Side-chain replacements in a nanobody against a bacterial VOC domain-containing protein

The target is a bacterial VOC domain-containing protein: MREDGKIDYIEWPGGDLPATKAFYSAAFGWTFADYGPDYVAFEGQGTDGGFAKPQEGSSDRPLVILYAHDLEAMLDKVTAAGGVITAPIFSFPGGRRFHFTDPSGNELGVWSATGVE

The starting nanobody, numbered sequentially rather than by an antibody scheme, is: QVQLQESGGGLVQAGGSLRLSCATSTHILSKYNMAWFRQAPGKEREFVAVLNGETGSTDYANSVKNRFTISRDNAKNTVYLQMNSLKPEDTAVYYCAAAKPIPIGRYYEELYNWGQGTQVTVSS

The two are predicted to dock like this:
């Protein structure tokens, strides 16, 4: 069950997705779902996550994504606590998310499945 | 593979109403987010509405709140977009999409199942 402010997903940069899948499968027994040629996802490895081919403006570091039921309220809380919004709320069929940097300079995301309890 | 087919588009005068339908090929409405996006000429595809299949919760773009309503009929495997008080700026091709509720917000044009689109034209 998703809870506000908890780690829910990790999005990893991936350069060679076939090689990345082969590595995690061989070393750790992970399985993957393909989402087109540029994204592969995994579930249930302590968290869910995916590997994404880099695009212009992509982070070269893992993106930890937290959950929030009320994404606008959480954006306000993040800003009030000293976070800096690096991508305002944007929508996609699976939900919505925003990105921010924390005081240590790490970029994170927060997402909502639009009412998934 | 989920297959989606939009219907119900057409020409309507400003202030009018239209209902779009999105028929699905499988019984996914109770598990997937079902979403409507639209694309006007020369613009990027933009979010319109979403219905979470597990909870029934809905959300809307600010530009359509209180005018559009997304709903479903699980027995018919169909999602609807009721569009009221239509404005010329609502003119676009409307696309239905199906997705598990997951945070993948990149590559979604290739990542999710989309219908072929239905044209809505609102004349002044």
């Amino acid at each position: 069950m998703r809870e506000d402010g908890k780690i829910d997903y990790i999005e990893w940069p991936g350069g060679d997705l076939p090689a990345t899948k082969a590595f995690y499968s061989a070393a750790f027994g992970w399985t993957f779902a393909d989402y087109g040629p540029d994204y592969v996802a995994f579930e249930g490895q302590g968290t869910d996550g995916g590997f994404a081919k880099p695009q212009e403006g992509s982070s070269d570091r893992p993106l930890v994504i937290l959950y929030a039921h009320d994404l606008e309220a959480m954006l306000d809380k993040v800003t009030a606590a000293g976070g800096v919004i690096t991508a305002p709320i944007f929508s996609f069929p699976g939900g919505r998310r925003f990105h921010f940097t924390d005081p240590s300079g790490n970029e994170l995301g927060v997402w909502s499945a639009t009412g998934v309890e | 593979q989920v297959q989606l087919q939009e219907s119900g588009g057409g020409l309507v005068q400003a202030g009018g109403s239209l209902r779009l339908s999105c028929a699905t090929s499988t019984h996914i409405l109770s598990k997937y987010n079902m979403a409507w996006f639209r694309q006007a000429p020369g613009k990027e595809r933009e979010f319109v509405a979403v219905l979470n299949g597990e909870t029934g919760s809905t959300d809307y773009a600010n530009s359509v709140k209180n005018r559009f309503t997304i709903s479903r009929d699980n027995a018919k495997n169909t999602v609807y977009l009721q569009m009221n008080s239509l404005k010329p700026e609502d003119t676009a091709v409307y696309y239905c999409a199906a997705a598990k509720p997951i945070p993948i917000g990149r590559y979604y044009e290739e990542l999710y199942n989309w219908g072929q689109g239905t044209q809505v034209t609102v004349s002044s």

All structures and binding effects described here are computed, not measured.

The starting nanobody is the initial template, and the first candidate alters its CDR3 with G105N/Y107F/Y108R. G105 grazes target F90, F92 and R97, Y107 rests on target Q55, and Y108 brushes target P93. The predicted effect is negative. N105 packs on target F90 and F92, F107 moves to target D38, and R108 hydrogen-bonds to the backbone of target S91. These gains apparently do not repay the changes.

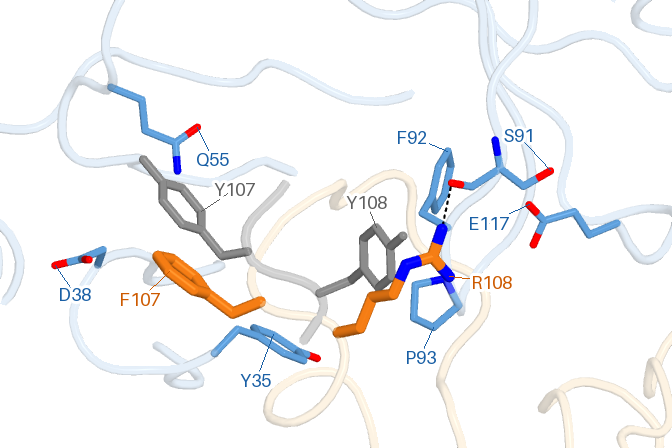
Y108R and Y107F near target D38, Q55, S91 and P93, with old side chains gray, new ones orange and target residues blue. These views use one predicted model apiece and draw its polar contacts as dashes; a bond that most other predictions lack is treated as absent in the text.

In N52S/I104P, the original N52 of CDR2 hydrogen-bonds to the backbone of target A113, while I104 lies against target Y35 and Y39. The pair is predicted to be severely damaging, and no reliable binding pose emerges. Serine may fall short of its partner, or proline may distort CDR3.

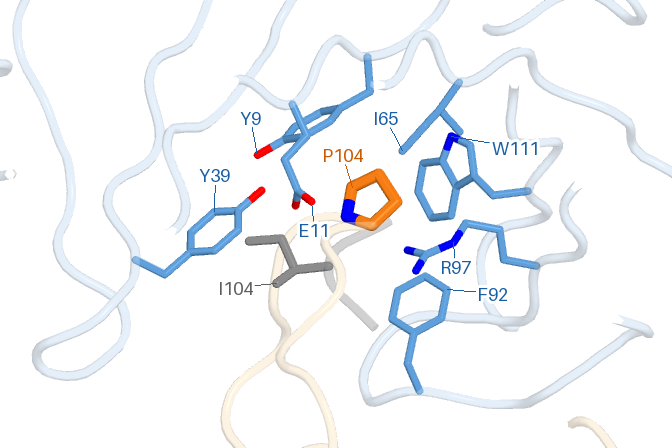
I104P among target Y9, Y39, F92 and W111.

T55Y/S57R/I104W changes the same CDR3 isoleucine and two CDR2 residues: T55, which has no lasting target contact, and S57, which skims target T114 and G115. This candidate is predicted to bind more weakly. Y55 finds no partner, R57 packs on target T114, and W104 keeps the isoleucine's tyrosine partners. The contacts do not explain the decline.

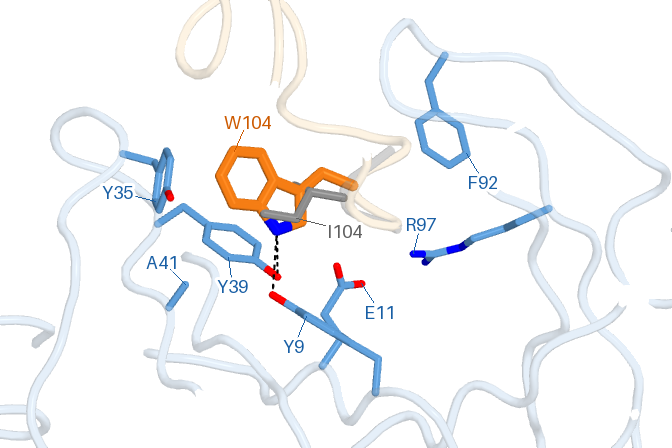
I104W beside target Y35 and Y39.

T58P/P103G/G105N replaces the noncontacting T58, the lightly touching G105, and P103, which nests against target Y9, I65 and W111 while its backbone hydrogen-bonds to target R97. The modelled interface deteriorates sharply, leaving no dependable pose. Losing a rigid ring from a hydrophobic hollow is a plausible cause, though not an isolated one.

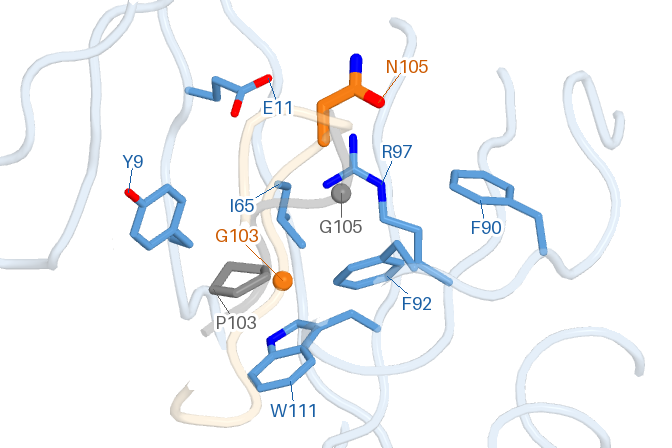
P103G and G105N near target Y9, I65, R97 and W111.

P101E/G105T/L111F again replaces G105, along with P101, which packs on target A113 and bonds through its backbone to target R2, and L111, which leans on target Y35. The set is predicted to destabilize the complex greatly, and its placement becomes uncertain. Replacing both a proline and a glycine may upset the shape of CDR3.

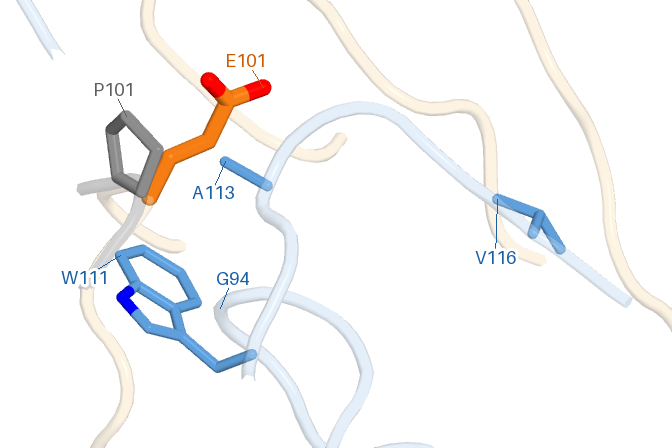
P101E near target W111 and A113.

I102G/I104L exchanges two CDR3 isoleucines, both touching target Y35 and the latter also target Y39. The change is predicted to be advantageous, and this candidate becomes the template. G102 forms a backbone-to-backbone hydrogen bond with target G94, and L104 adds target Y9 to its partners. Binder N33, R106 and Y107 gain contacts with target T114, E11 and S58, respectively. Less bulk at 102 may let the loop settle closer.

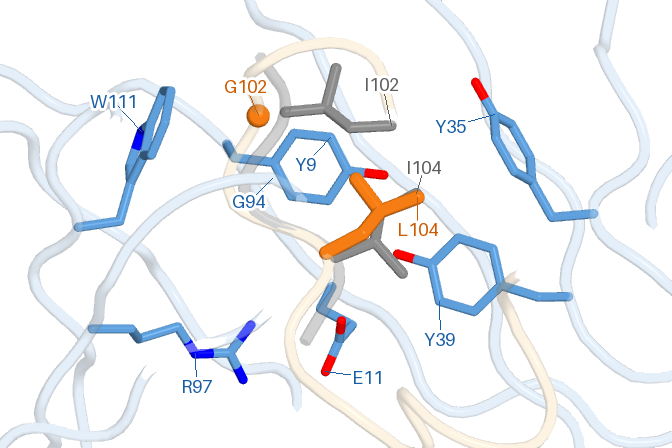
I104L and I102G among target Y9, Y35, Y39 and G94.

P103M/L104G replaces the proline held by target Y9, I65 and W111 and the leucine against target Y9, Y35 and Y39. The predicted effect is strongly negative, with no credible pose. The loop probably loses both stiffness and hydrophobic packing.

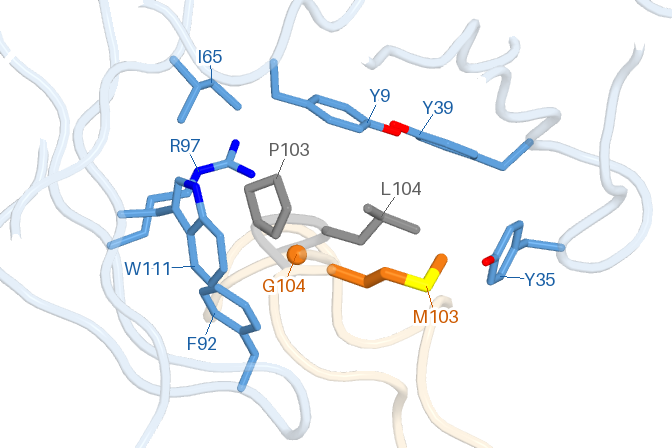
P103M and L104G, overlaid on the template's pose, near target Y9, Y35, Y39 and W111.

In CDR2, V50Y/D59N changes a valine that packs on target T114 and an aspartate lightly touching target R96 and T114. Much weaker binding is predicted. Y50 meets target G95, N59 only grazes target R96, and binder N33, A35 and R106 lose contacts. The larger ring may push the surfaces apart, and asparagine gives up charge attraction to the arginine.

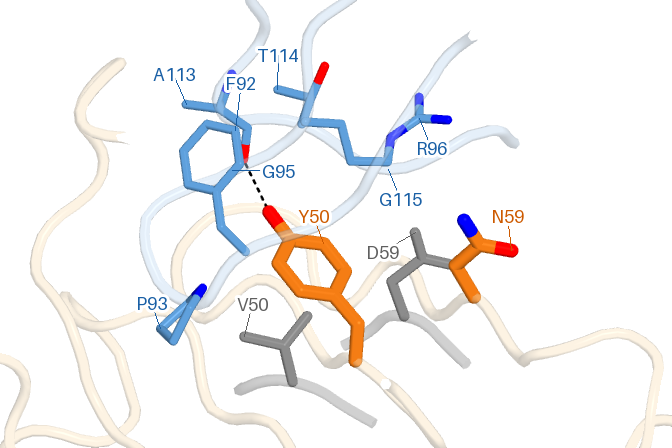
V50Y and D59N near target G95, R96 and T114.

P103I/G105F puts larger hydrophobic groups in place of the nested proline and the glycine bordering target F90, F92 and R97. This is predicted to be highly damaging, and no convincing pose is found. Greasy side chains alone seem unable to substitute for the backbone geometry these residues allow.

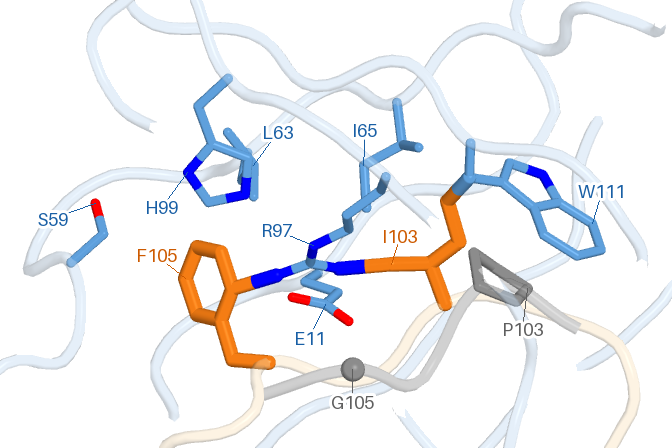
P103I and G105F near target I65, R97, H99 and W111.

G102L/Y112E replaces the glycine bonded to target G94 and a CDR3 tyrosine lying on target P93. The modelled interface deteriorates. L102 packs on target Y35, as the original isoleucine does, and E112 still touches target P93. However, the bond to target G94 goes, as do the links from binder N33 to target T114 and binder R106 to target E11. Renewed bulk at 102 may undo the closer fit.

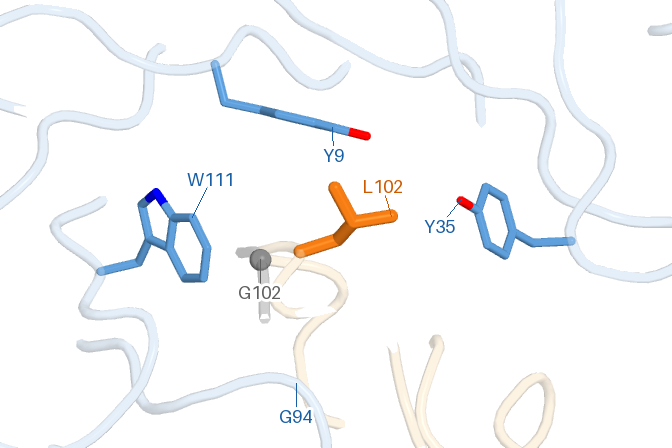
G102L near target Y9, Y35 and G94.

P101V/L104K/Y107W alters P101, now only brushing target G94 and W111; L104, among the target tyrosines; and Y107, which packs on target A52 and Q55 and hydrogen-bonds to target S58. The candidate is predicted to bind far more weakly and has no trustworthy pose. Burying lysine's charge could be costly, as could losing the tyrosine hydroxyl.

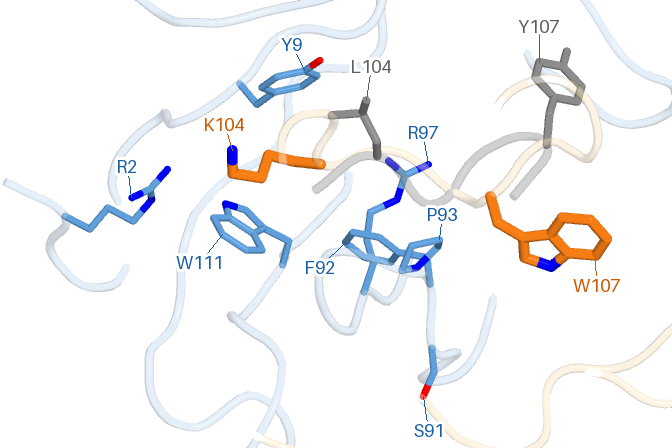
L104K and Y107W near target Y9, F92, P93 and R97.

P101T/G102F/R106K replaces that same proline, the glycine bonded to target G94, and R106, which forms a salt bridge with target E11 but lies near the like-charged target R97. A large destabilization of the complex is predicted, without a well-defined pose. Phenylalanine may crowd position 102, although the other replacements could contribute.

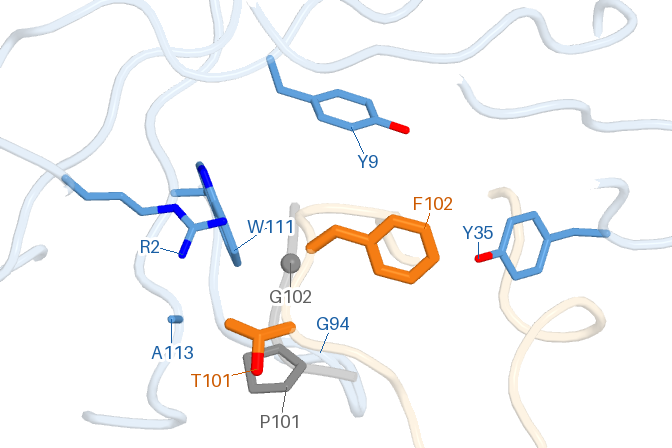
G102F and P101T near target Y9, Y35, G94 and W111.

N33T/A35W/Y107N reaches into CDR1, where N33 hydrogen-bonds to target T114 and the backbone of target P93, and A35 packs on that proline. It also replaces the tyrosine bonded to target S58. The predicted effect is negative. The pose shifts, with W35 and N107 on target P93 and T33 scarcely reaching it. CDR2 gains contacts, but framework F37 and F47 lose theirs with target S91 to P93, perhaps displaced by the tryptophan.

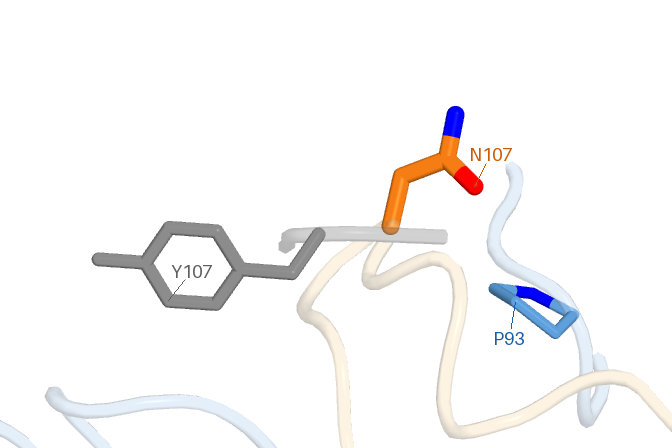
Y107N beside target P93, with the old binder overlaid on the new pose.

N33M/G102A/R106Y replaces three residues with polar contacts: N33 to target P93 and T114, G102 to target G94, and R106 to target E11. The modelled interface improves greatly, making this the template. In a shifted pose, M33 packs on target G94 and A102 on target Y9. Y106 lies against target G57, F90 and H99, its backbone bonded to target Q55, and binder K100 gains a salt bridge with target E43. Added packing and relief of repulsion from target R97 may both help, but no single replacement can be credited.

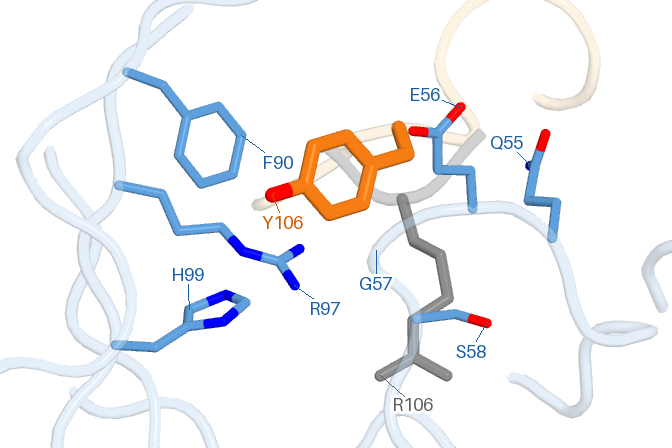
R106Y among target Q55, G57, F90 and H99.

S57L/G105L/Y112L changes S57, which rests on target G115; G105, still skimming target F90, F92 and R97; and Y112, which packs on target P93 and hydrogen-bonds to its backbone. The combination is predicted to be very damaging, and no reliable pose remains. Leucine cannot make the tyrosine's side-chain hydrogen bond and may crowd position 105.

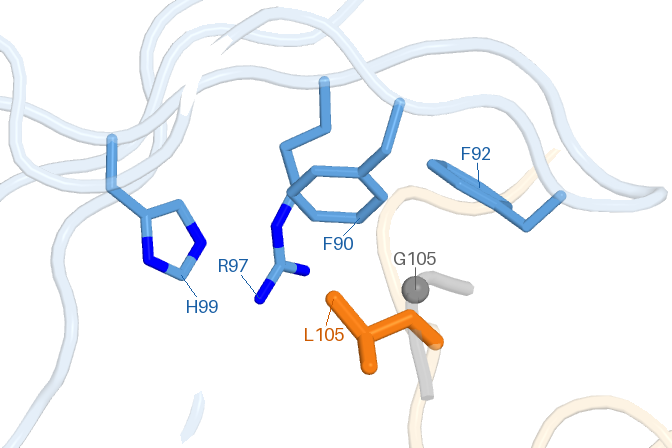
G105L near target F90, F92, R97 and H99.

N52L/Y106D replaces the asparagine now bonded to the backbone of target T114 and the tyrosine against target G57, F90 and H99. Binding is predicted to be much weaker. The pose moves: L52 packs on target T114 and V116 without the hydrogen bond, D106 hardly touches target F92 and P93, and framework F37 and F47 leave target P93. Losing both a polar anchor and an aromatic surface probably outweighs new packing by binder P101 and L104.

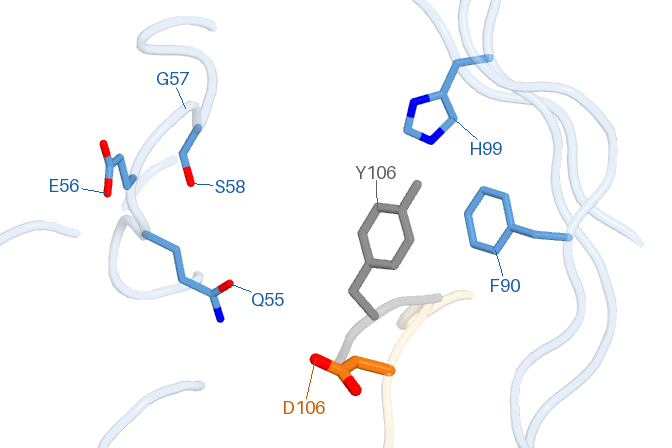
Y106D near target Q55, G57, F90 and H99.

The best design carries N33M/I102A/I104L/R106Y. It has a confidently modelled interface and is predicted to bind far more tightly than the start: QVQLQESGGGLVQAGGSLRLSCATSTHILSKYMMAWFRQAPGKEREFVAVLNGETGSTDYANSVKNRFTISRDNAKNTVYLQMNSLKPEDTAVYYCAAAKPAPLGYYYEELYNWGQGTQVTVSS

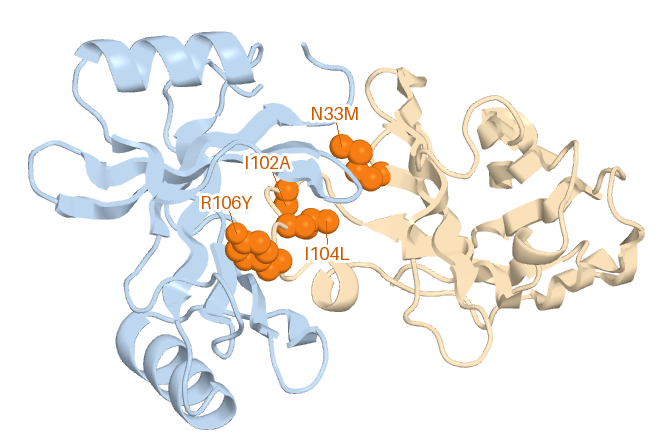
The final complex, with the target pale blue, the binder pale orange and side chains that differ from the start as orange spheres.

Against this target, the predictions favor a CDR3 that fits compact hydrophobic side chains into an aromatic surface. They favor proline at 103 against target Y9, I65 and W111, a small residue at 102, and leucine at 104, which finally rests on target F92. Tyrosine suits 106, against target F90 and H99, and 107, against target Y39 and hydrogen-bonded to target S58 and the K53 backbone. Binder L111 covers target Y35 and Y39.

Nearby, the favored design surrounds target P93 with binder F37, F47, Y108 and Y112, and sets binder M33 on target G94. Its polar anchors include binder N52 to the target T114 backbone and binder K100 to target E43.

The predictions disfavor candidates that remove P101, P103 or G105, put bulk at 35, 50 or 102, or introduce charge at 104 or an acid at 106. Because every replacement is tested alongside others, these preferences remain inferences about individual positions.